# Exploring substitutions in a nanobody against a DUF1902 protein

The target was a DUF1902 domain-containing protein from Rhodopila globiformis.

Target sequence: MERMMADQPLGHDKPGADDMGSLQVQAHWDAAAEVWWAESDDLPGLATEAPSFPELMTHIKSLAPTIIRENLGRRPDGLSVRVAGNASEETFKING

Starting nanobody, numbered sequentially rather than by an antibody scheme: EVQLVESGGGLVQAGGSLRLSCVASGIIIRGDALAWYRQPPGNERDWVATILHDRTEYADSVKGRFTVSRDNAKNTLYLQMNSLEPEDTATYYCWDLERQIWGQGTLVTVSS

Predicted complex (target, then binder):
């Protein structure tokens, strides 16, 4: 039995280990206001709402490139964003 | 004609305070998510704060010192900046997230 990962020296190439997951956005239904709203620890400063989940997705798709560029200092191209809340979920890839 | 116009910038000593305003014309900002950003001289623009309704969020570097708010009757977004540090020197911009409109910016200089 071999422990391949223990104390690996620098210089071991790993595939883009930090690019395998999606940036996560949490969507919430506010029954009193009758809107979906979004927040995200991965996209700090993201704030938007919409009366339906498809419209919320439209807003998030429009905002995510700017939030990623301006708030995280990262290139948005090629990143994926997953939006989920209760029985609703959608993932999109930022490419234009 | 739709515009966001920032004002209230100026020169202030470290430890001081300023309040910035962003007045919207040609649109009603009630219900919009709104944000403040800043661009230090010679550097990239940084996010500062976001507000939607009563929900606010701040960059770690300003939390506890800056407060974002708005006055819907005046169609105005505010940024109260306290305990200013030289690192807060920047041109400050407001941004309407919903409409994706930026203001022209107001310069804040914090001297030591």
């Amino acid at each position: 039995m071999e422990r391949m990962m223990a104390d690996q020296p620098l210089g071991h190439d790993k595939p883009g280990a930090d690019d395998m997951g999606s940036l996560q956005v949490q969507a919430h239904w506010d029954a009193a206001a009758e809107v979906w709203w979004a927040e995200s620890d991965d996209l700090p400063g993201l704030a938007t709402e919409a009366p339906s989940f498809p419209e919320l997705m439209t807003h998030i798709k429009s905002l995510a490139p700017t939030i990623i560029r301006e708030n995280l200092g990262r290139r948005p191209d090629g990143l994926s964003v997953r939006v989920a809340g209760n029985a609703s979920e959608e993932t999109f890839k930022i490419n234009g | 004609e739709v515009q966001l116009v920032e004002s209230g910038g100026g020169l202030v000593q470290a430890g001081g305070s300023l309040r910035l305003s962003c007045v919207a014309s040609g649109i009603i900002i009630r219900g919009d998510a709104l944000a403040w950003y800043r661009q230090p001289p010679g550097n990239e623009r940084d996010w500062v704060a976001t507000i939607l309704h009563d929900r606010t969020e701040y960059a770690d570097s300003v939390k506890g010192r800056f407060t974002v708010s708005r006055d819907n009757a005046k169609n105005t977004l505010y940024l109260q900046m306290n305990s200013l540090e030289p690192e807060d020197t920047a041109t400050y911009y407001c941004w309407d997230l919903e409409r994706q409109i930026w203001g022209q910016g107001t310069l804040v200089t914090v001297s030591s």

All structures and binding effects here are computed predictions that only experiments could confirm.

## L97R

The L97R mutant, altered in CDR3, scored far below the starting design, which remained the template (the best design so far). Leu97 had packed against the target's helical Leu63. Arginine kept that contact and hydrogen-bonded to the backbone of target Leu46 and Ala47, but the binder's Ala33, Thr50 and His53 all lost contacts. A long, charged side chain may have unsettled this largely nonpolar spot.

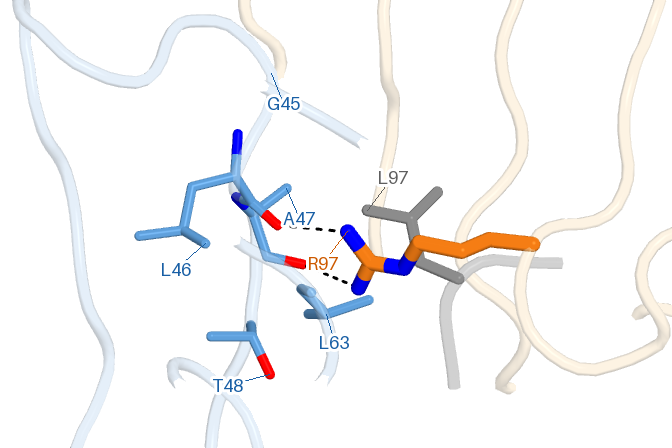
L97R, with the old side chain in gray, the new one in orange and target residues, including Leu46, Ala47 and Leu63, in blue. The close-ups each come from a single predicted structure, whose polar contacts are dashed; a bond that most other predictions lack is treated as absent in the text.

## H53R

With H53R in CDR2, the nanobody was expected to be a stronger binder, and this mutant became the template. Histidine had packed against and hydrogen-bonded to Glu49 on a target strand. Arginine preserved the packing and formed a salt bridge, probably because its dependable positive charge suited the acidic partner.

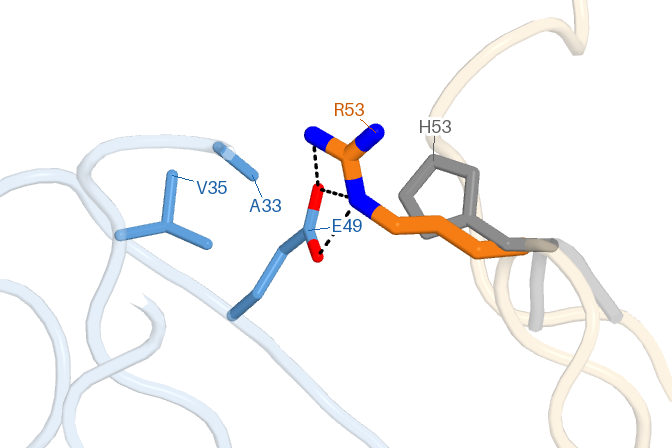
H53R with target Ala33, Val35 and Glu49.

## E57Q

E57Q, also in CDR2, scored above the template and was carried forward. Glutamate had rested on the target's Pro44 and hydrogen-bonded to the Gly45 backbone. Glutamine packed on Gly45 instead and bonded to the backbone of both Gly45 and Leu46. Its neutral amide can donate as well as accept hydrogen bonds, a likely advantage beside this loop.

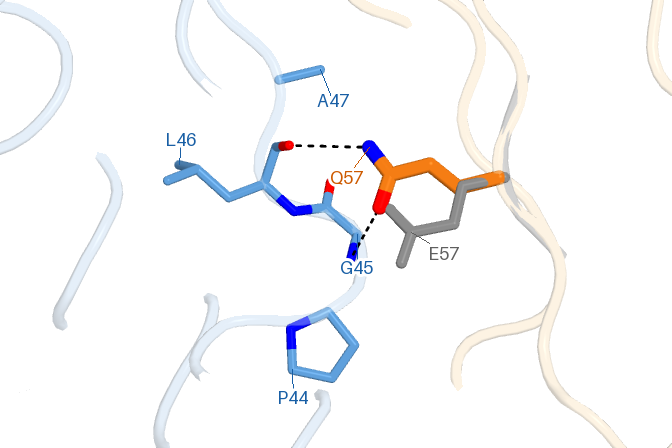
E57Q beside target Pro44, Gly45 and Leu46.

## L52F

The CDR2 substitution L52F was expected to make a much weaker binder. Phenylalanine packed against target Ala47, Thr48 and Glu49, just as leucine had, so the contacts did not explain the drop. The rigid ring may have fitted the surface less well.

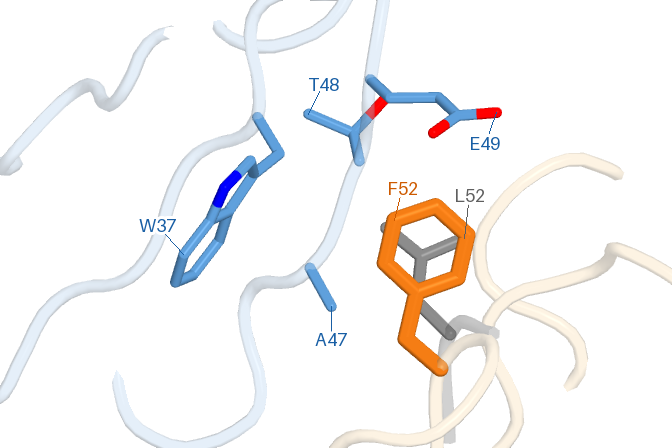
L52F against target Ala47, Thr48 and Glu49.

## T50R

T50R scored about level with the template and was not kept. In CDR2, Thr50 had packed on target Gly45 and bonded to its backbone. Arginine bonded to the Leu46 backbone instead and extended its packing to Ala47. The binder's Gln57 swapped its Leu46 bond for one to Ser40, and with other contacts also shifting, gains and losses seemed to cancel.

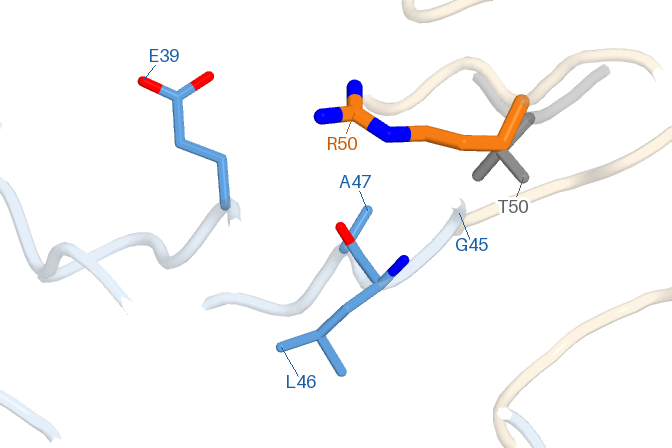
T50R near target Gly45, Leu46 and Ala47.

## L97F

Predicted binding was essentially unchanged by L97F, so the template stood. Phenylalanine retained leucine's contact with target Leu63 and added Ile67, while the binder's Gln100 also reached Leu63. The helix apparently accommodated a ring here without rewarding the extra packing.

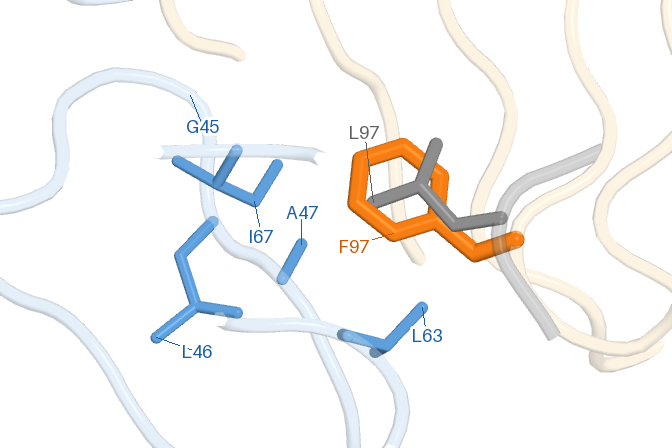
L97F with target Leu63 and Ile67.

## L97S

The L97S mutant was expected to be a stronger binder and took over as the template. Serine only grazed target Leu63, but the binder's Trp95 and Gln100 now packed against that residue, and Gln100 gained a hydrogen bond to Thr66. A small side chain may have let its CDR3 neighbors settle onto the helix more favorably than leucine, phenylalanine or arginine had.

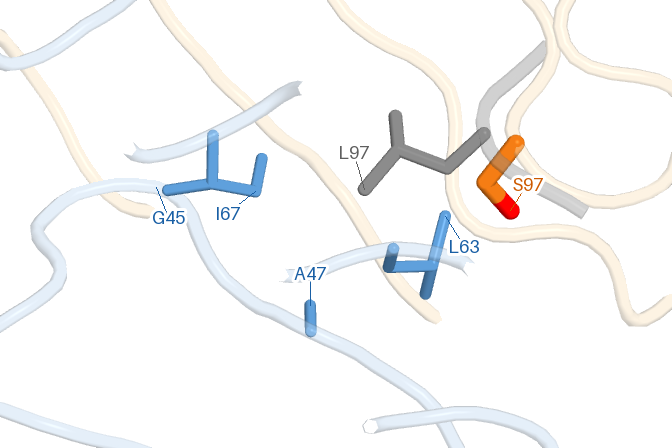
L97S near target Leu63 and Ile67.

## Q57L

Q57L scored below the template. Leucine still packed on target Gly45, but glutamine's hydrogen bonds to the Gly45 and Leu46 backbone were gone. Together with the glutamate comparison, this suggested that the loop preferred a neutral, polar partner.

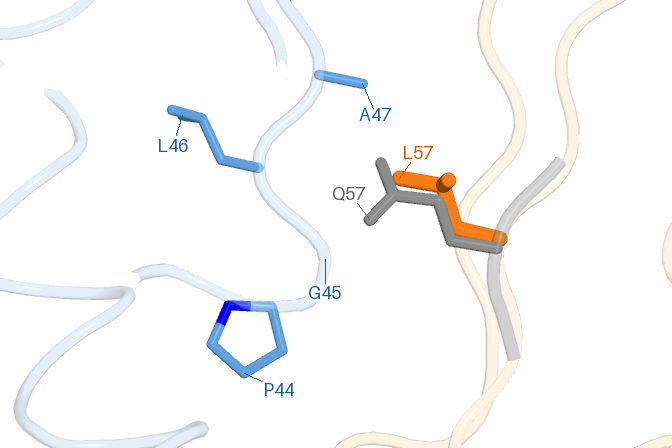
Q57L beside target Gly45 and Leu46.

## G31F

In CDR1, G31F made no real difference to predicted binding and was set aside. Glycine and phenylalanine alike only brushed target Glu49, although the binder's Ser97 gained packing on Leu63. Position 31 seemed too peripheral for added bulk to matter.

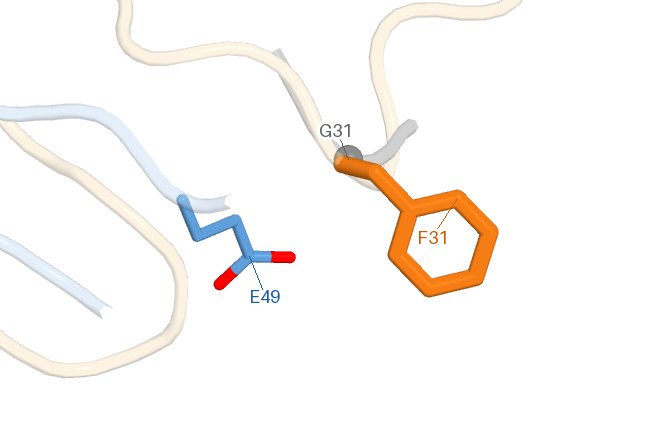
G31F with target Glu49.

## L52T

The L52T mutant fell far below the template. Of leucine's target partners, threonine kept Ala47 but lost Thr48 and Glu49, and the binder's Gln100 came away from Leu63. The shorter, more polar side chain probably could not cover the same stretch of target.

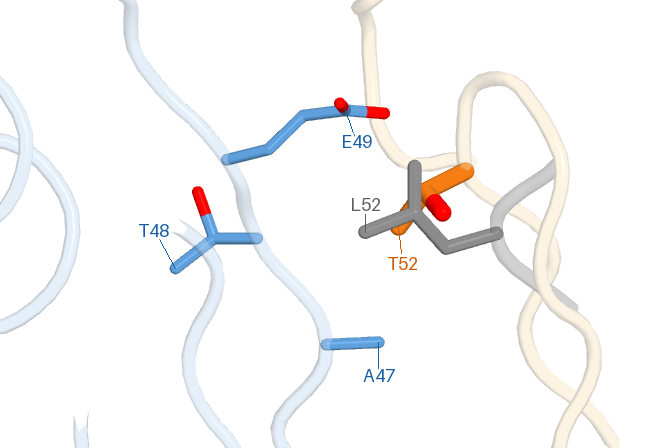
L52T near target Ala47, Thr48 and Glu49.

## A33T

A weaker binder was expected from A33T in CDR1. Threonine kept alanine's packing on target Ala47 and added a hydrogen bond to its backbone. Elsewhere, the binder's Trp95 gained Ile67 while Gln100 lost Leu63. The branched side chain may have been a poor fit at close quarters, outweighing the new bond.

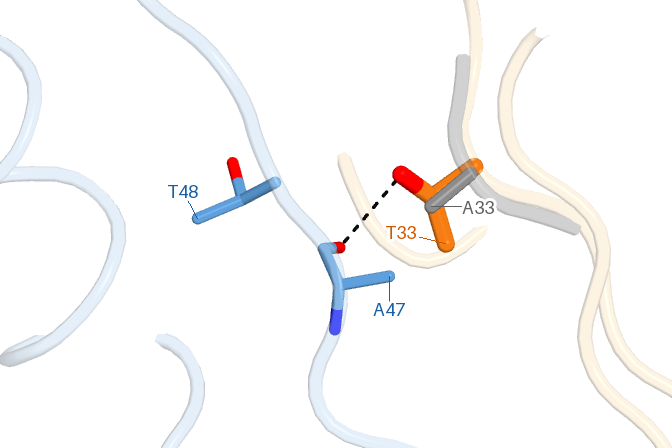
A33T with target Ala47 and Thr48.

## L52W

L52W scored below the template, though by less than the phenylalanine and threonine mutants had. Tryptophan kept leucine's contacts with target Ala47 and Glu49 but traded Thr48 for Trp37. The binder's Arg53 and Arg55 gained salt bridges to Asp30 and Glu39, respectively, yet Thr50 lost its bond to Gly45, and Arg53 and Gln57 lost packing. The large ring seemed to rearrange CDR2, with only partial compensation.

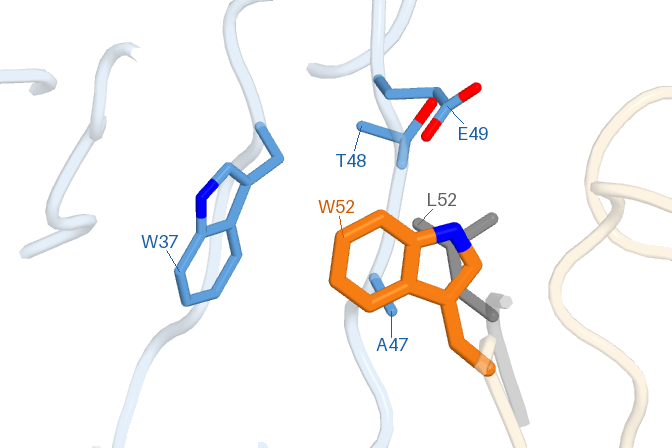
L52W among target Trp37, Ala47, Thr48 and Glu49.

## R55Y

The CDR2 mutant R55Y scored on a par with the template and was not adopted. Arginine had packed on target Trp37 and formed a salt bridge with Glu49. Tyrosine gave up the bridge but packed against Trp37, Glu39 and Ala47. Broader packing, here and elsewhere, may have offset both that loss and the binder's Gln57 losing its bond to Leu46.

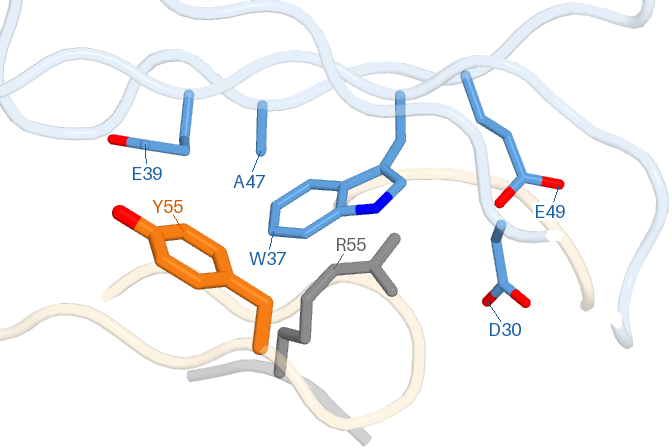
R55Y with target Trp37, Glu39, Ala47 and Glu49.

## E98N

With E98N in CDR3, the nanobody was expected to be a weaker binder. Glutamate had made only glancing contact with His59 on the target helix, and asparagine had no consistent partner. So small a change in contacts left the cause unclear, though the lost negative charge may have mattered.

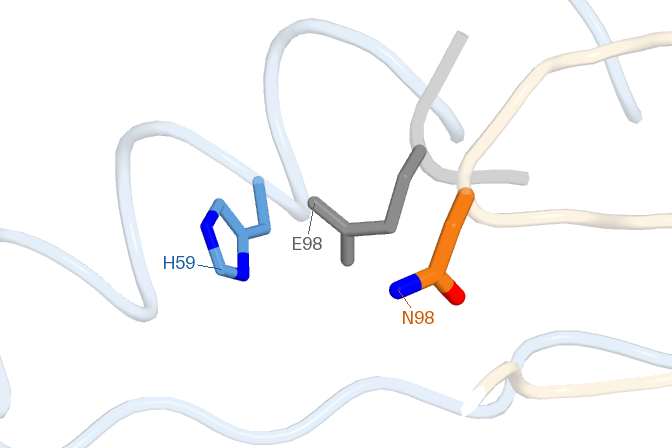
E98N near target His59.

## L52V

L52V scored far below the template. Valine still met target Ala47, Thr48 and Glu49, but the binder's Tyr37 lost its packing on Glu70, as did Gln57 on Gly45. With both smaller and larger replacements faring worse, leucine's particular length and shape appeared to matter.

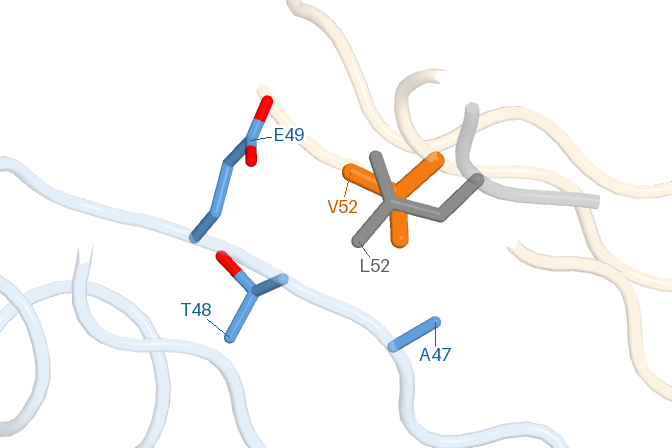
L52V against target Ala47, Thr48 and Glu49.

## R53L

The substitution R53L was expected to yield a weaker binder. Leucine maintained the packing against target Glu49 but could not form arginine's salt bridge, supporting the idea that charge contributed here.

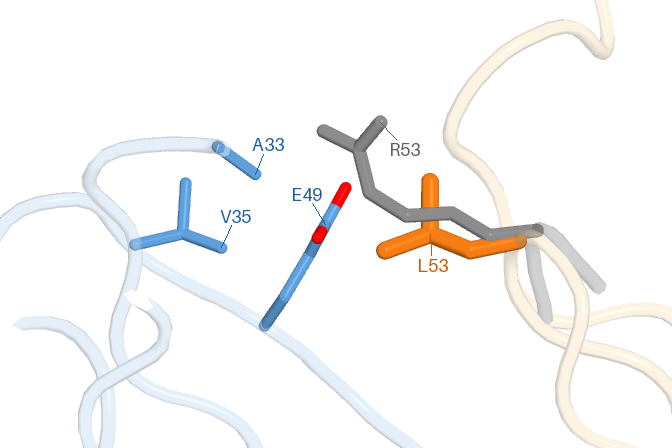
R53L with target Ala33, Val35 and Glu49.

## R53S

For R53S, the predicted outcome was a much weaker binder. Serine hydrogen-bonded to target Glu49 but lost both the salt bridge and the packing. Despite some new contacts elsewhere, the binder's framework residues Tyr37 and Arg45 lost interactions with Glu70, and Trp47 left Asn71. Serine lacked both the reach and the charge of arginine, which may explain why it fared worse than leucine.

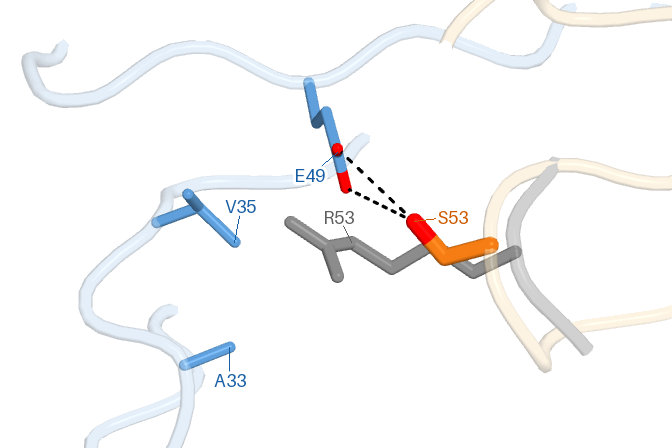
R53S with target Ala33, Val35 and Glu49.

## What the target wanted from a binder

The best design combined H53R, E57Q and L97S. It scored far above the starting nanobody, with a confidently predicted interface.

Final sequence: EVQLVESGGGLVQAGGSLRLSCVASGIIIRGDALAWYRQPPGNERDWVATILRDRTQYADSVKGRFTVSRDNAKNTLYLQMNSLEPEDTATYYCWDSERQIWGQGTLVTVSS

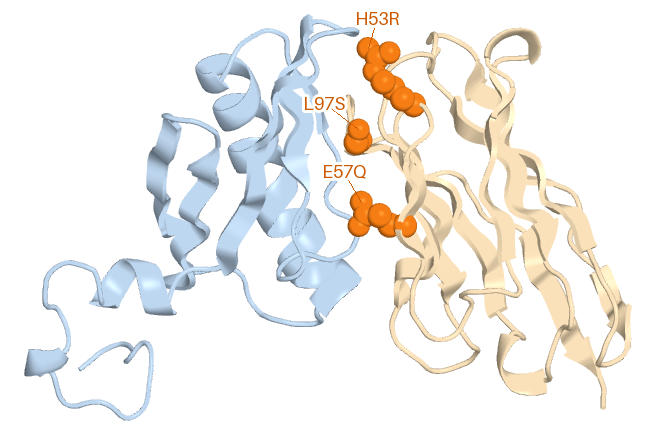
The final complex, with the target in pale blue, the binder in pale orange and side chains that differ from the start as orange spheres.

Along the target's Gly45 to Glu49 stretch, the predictions favored a close match from CDR2: leucine at binder position 52, a long, positively charged side chain at 53 to pair with Glu49, and a neutral amide at 57 to bond with the loop backbone. Alanine was preferred to threonine at 33, while positions 31, 50 and 55 tolerated the replacements tried.

Against the target helix, they favored a small serine at binder position 97, with Trp95 and Gln100 covering Leu63 and Thr66, and glutamate over asparagine at 98. The framework's Tyr37, Arg45, Trp47 and Trp102 engaged target Glu70 or Asn71, though none was varied.

The modelled results argued against resizing Leu52, removing the charge at 53, placing leucine at 57 or putting arginine at 97. Extra hydrogen bonds or packing were no guarantee of stronger predicted binding, especially when other contacts were lost in exchange.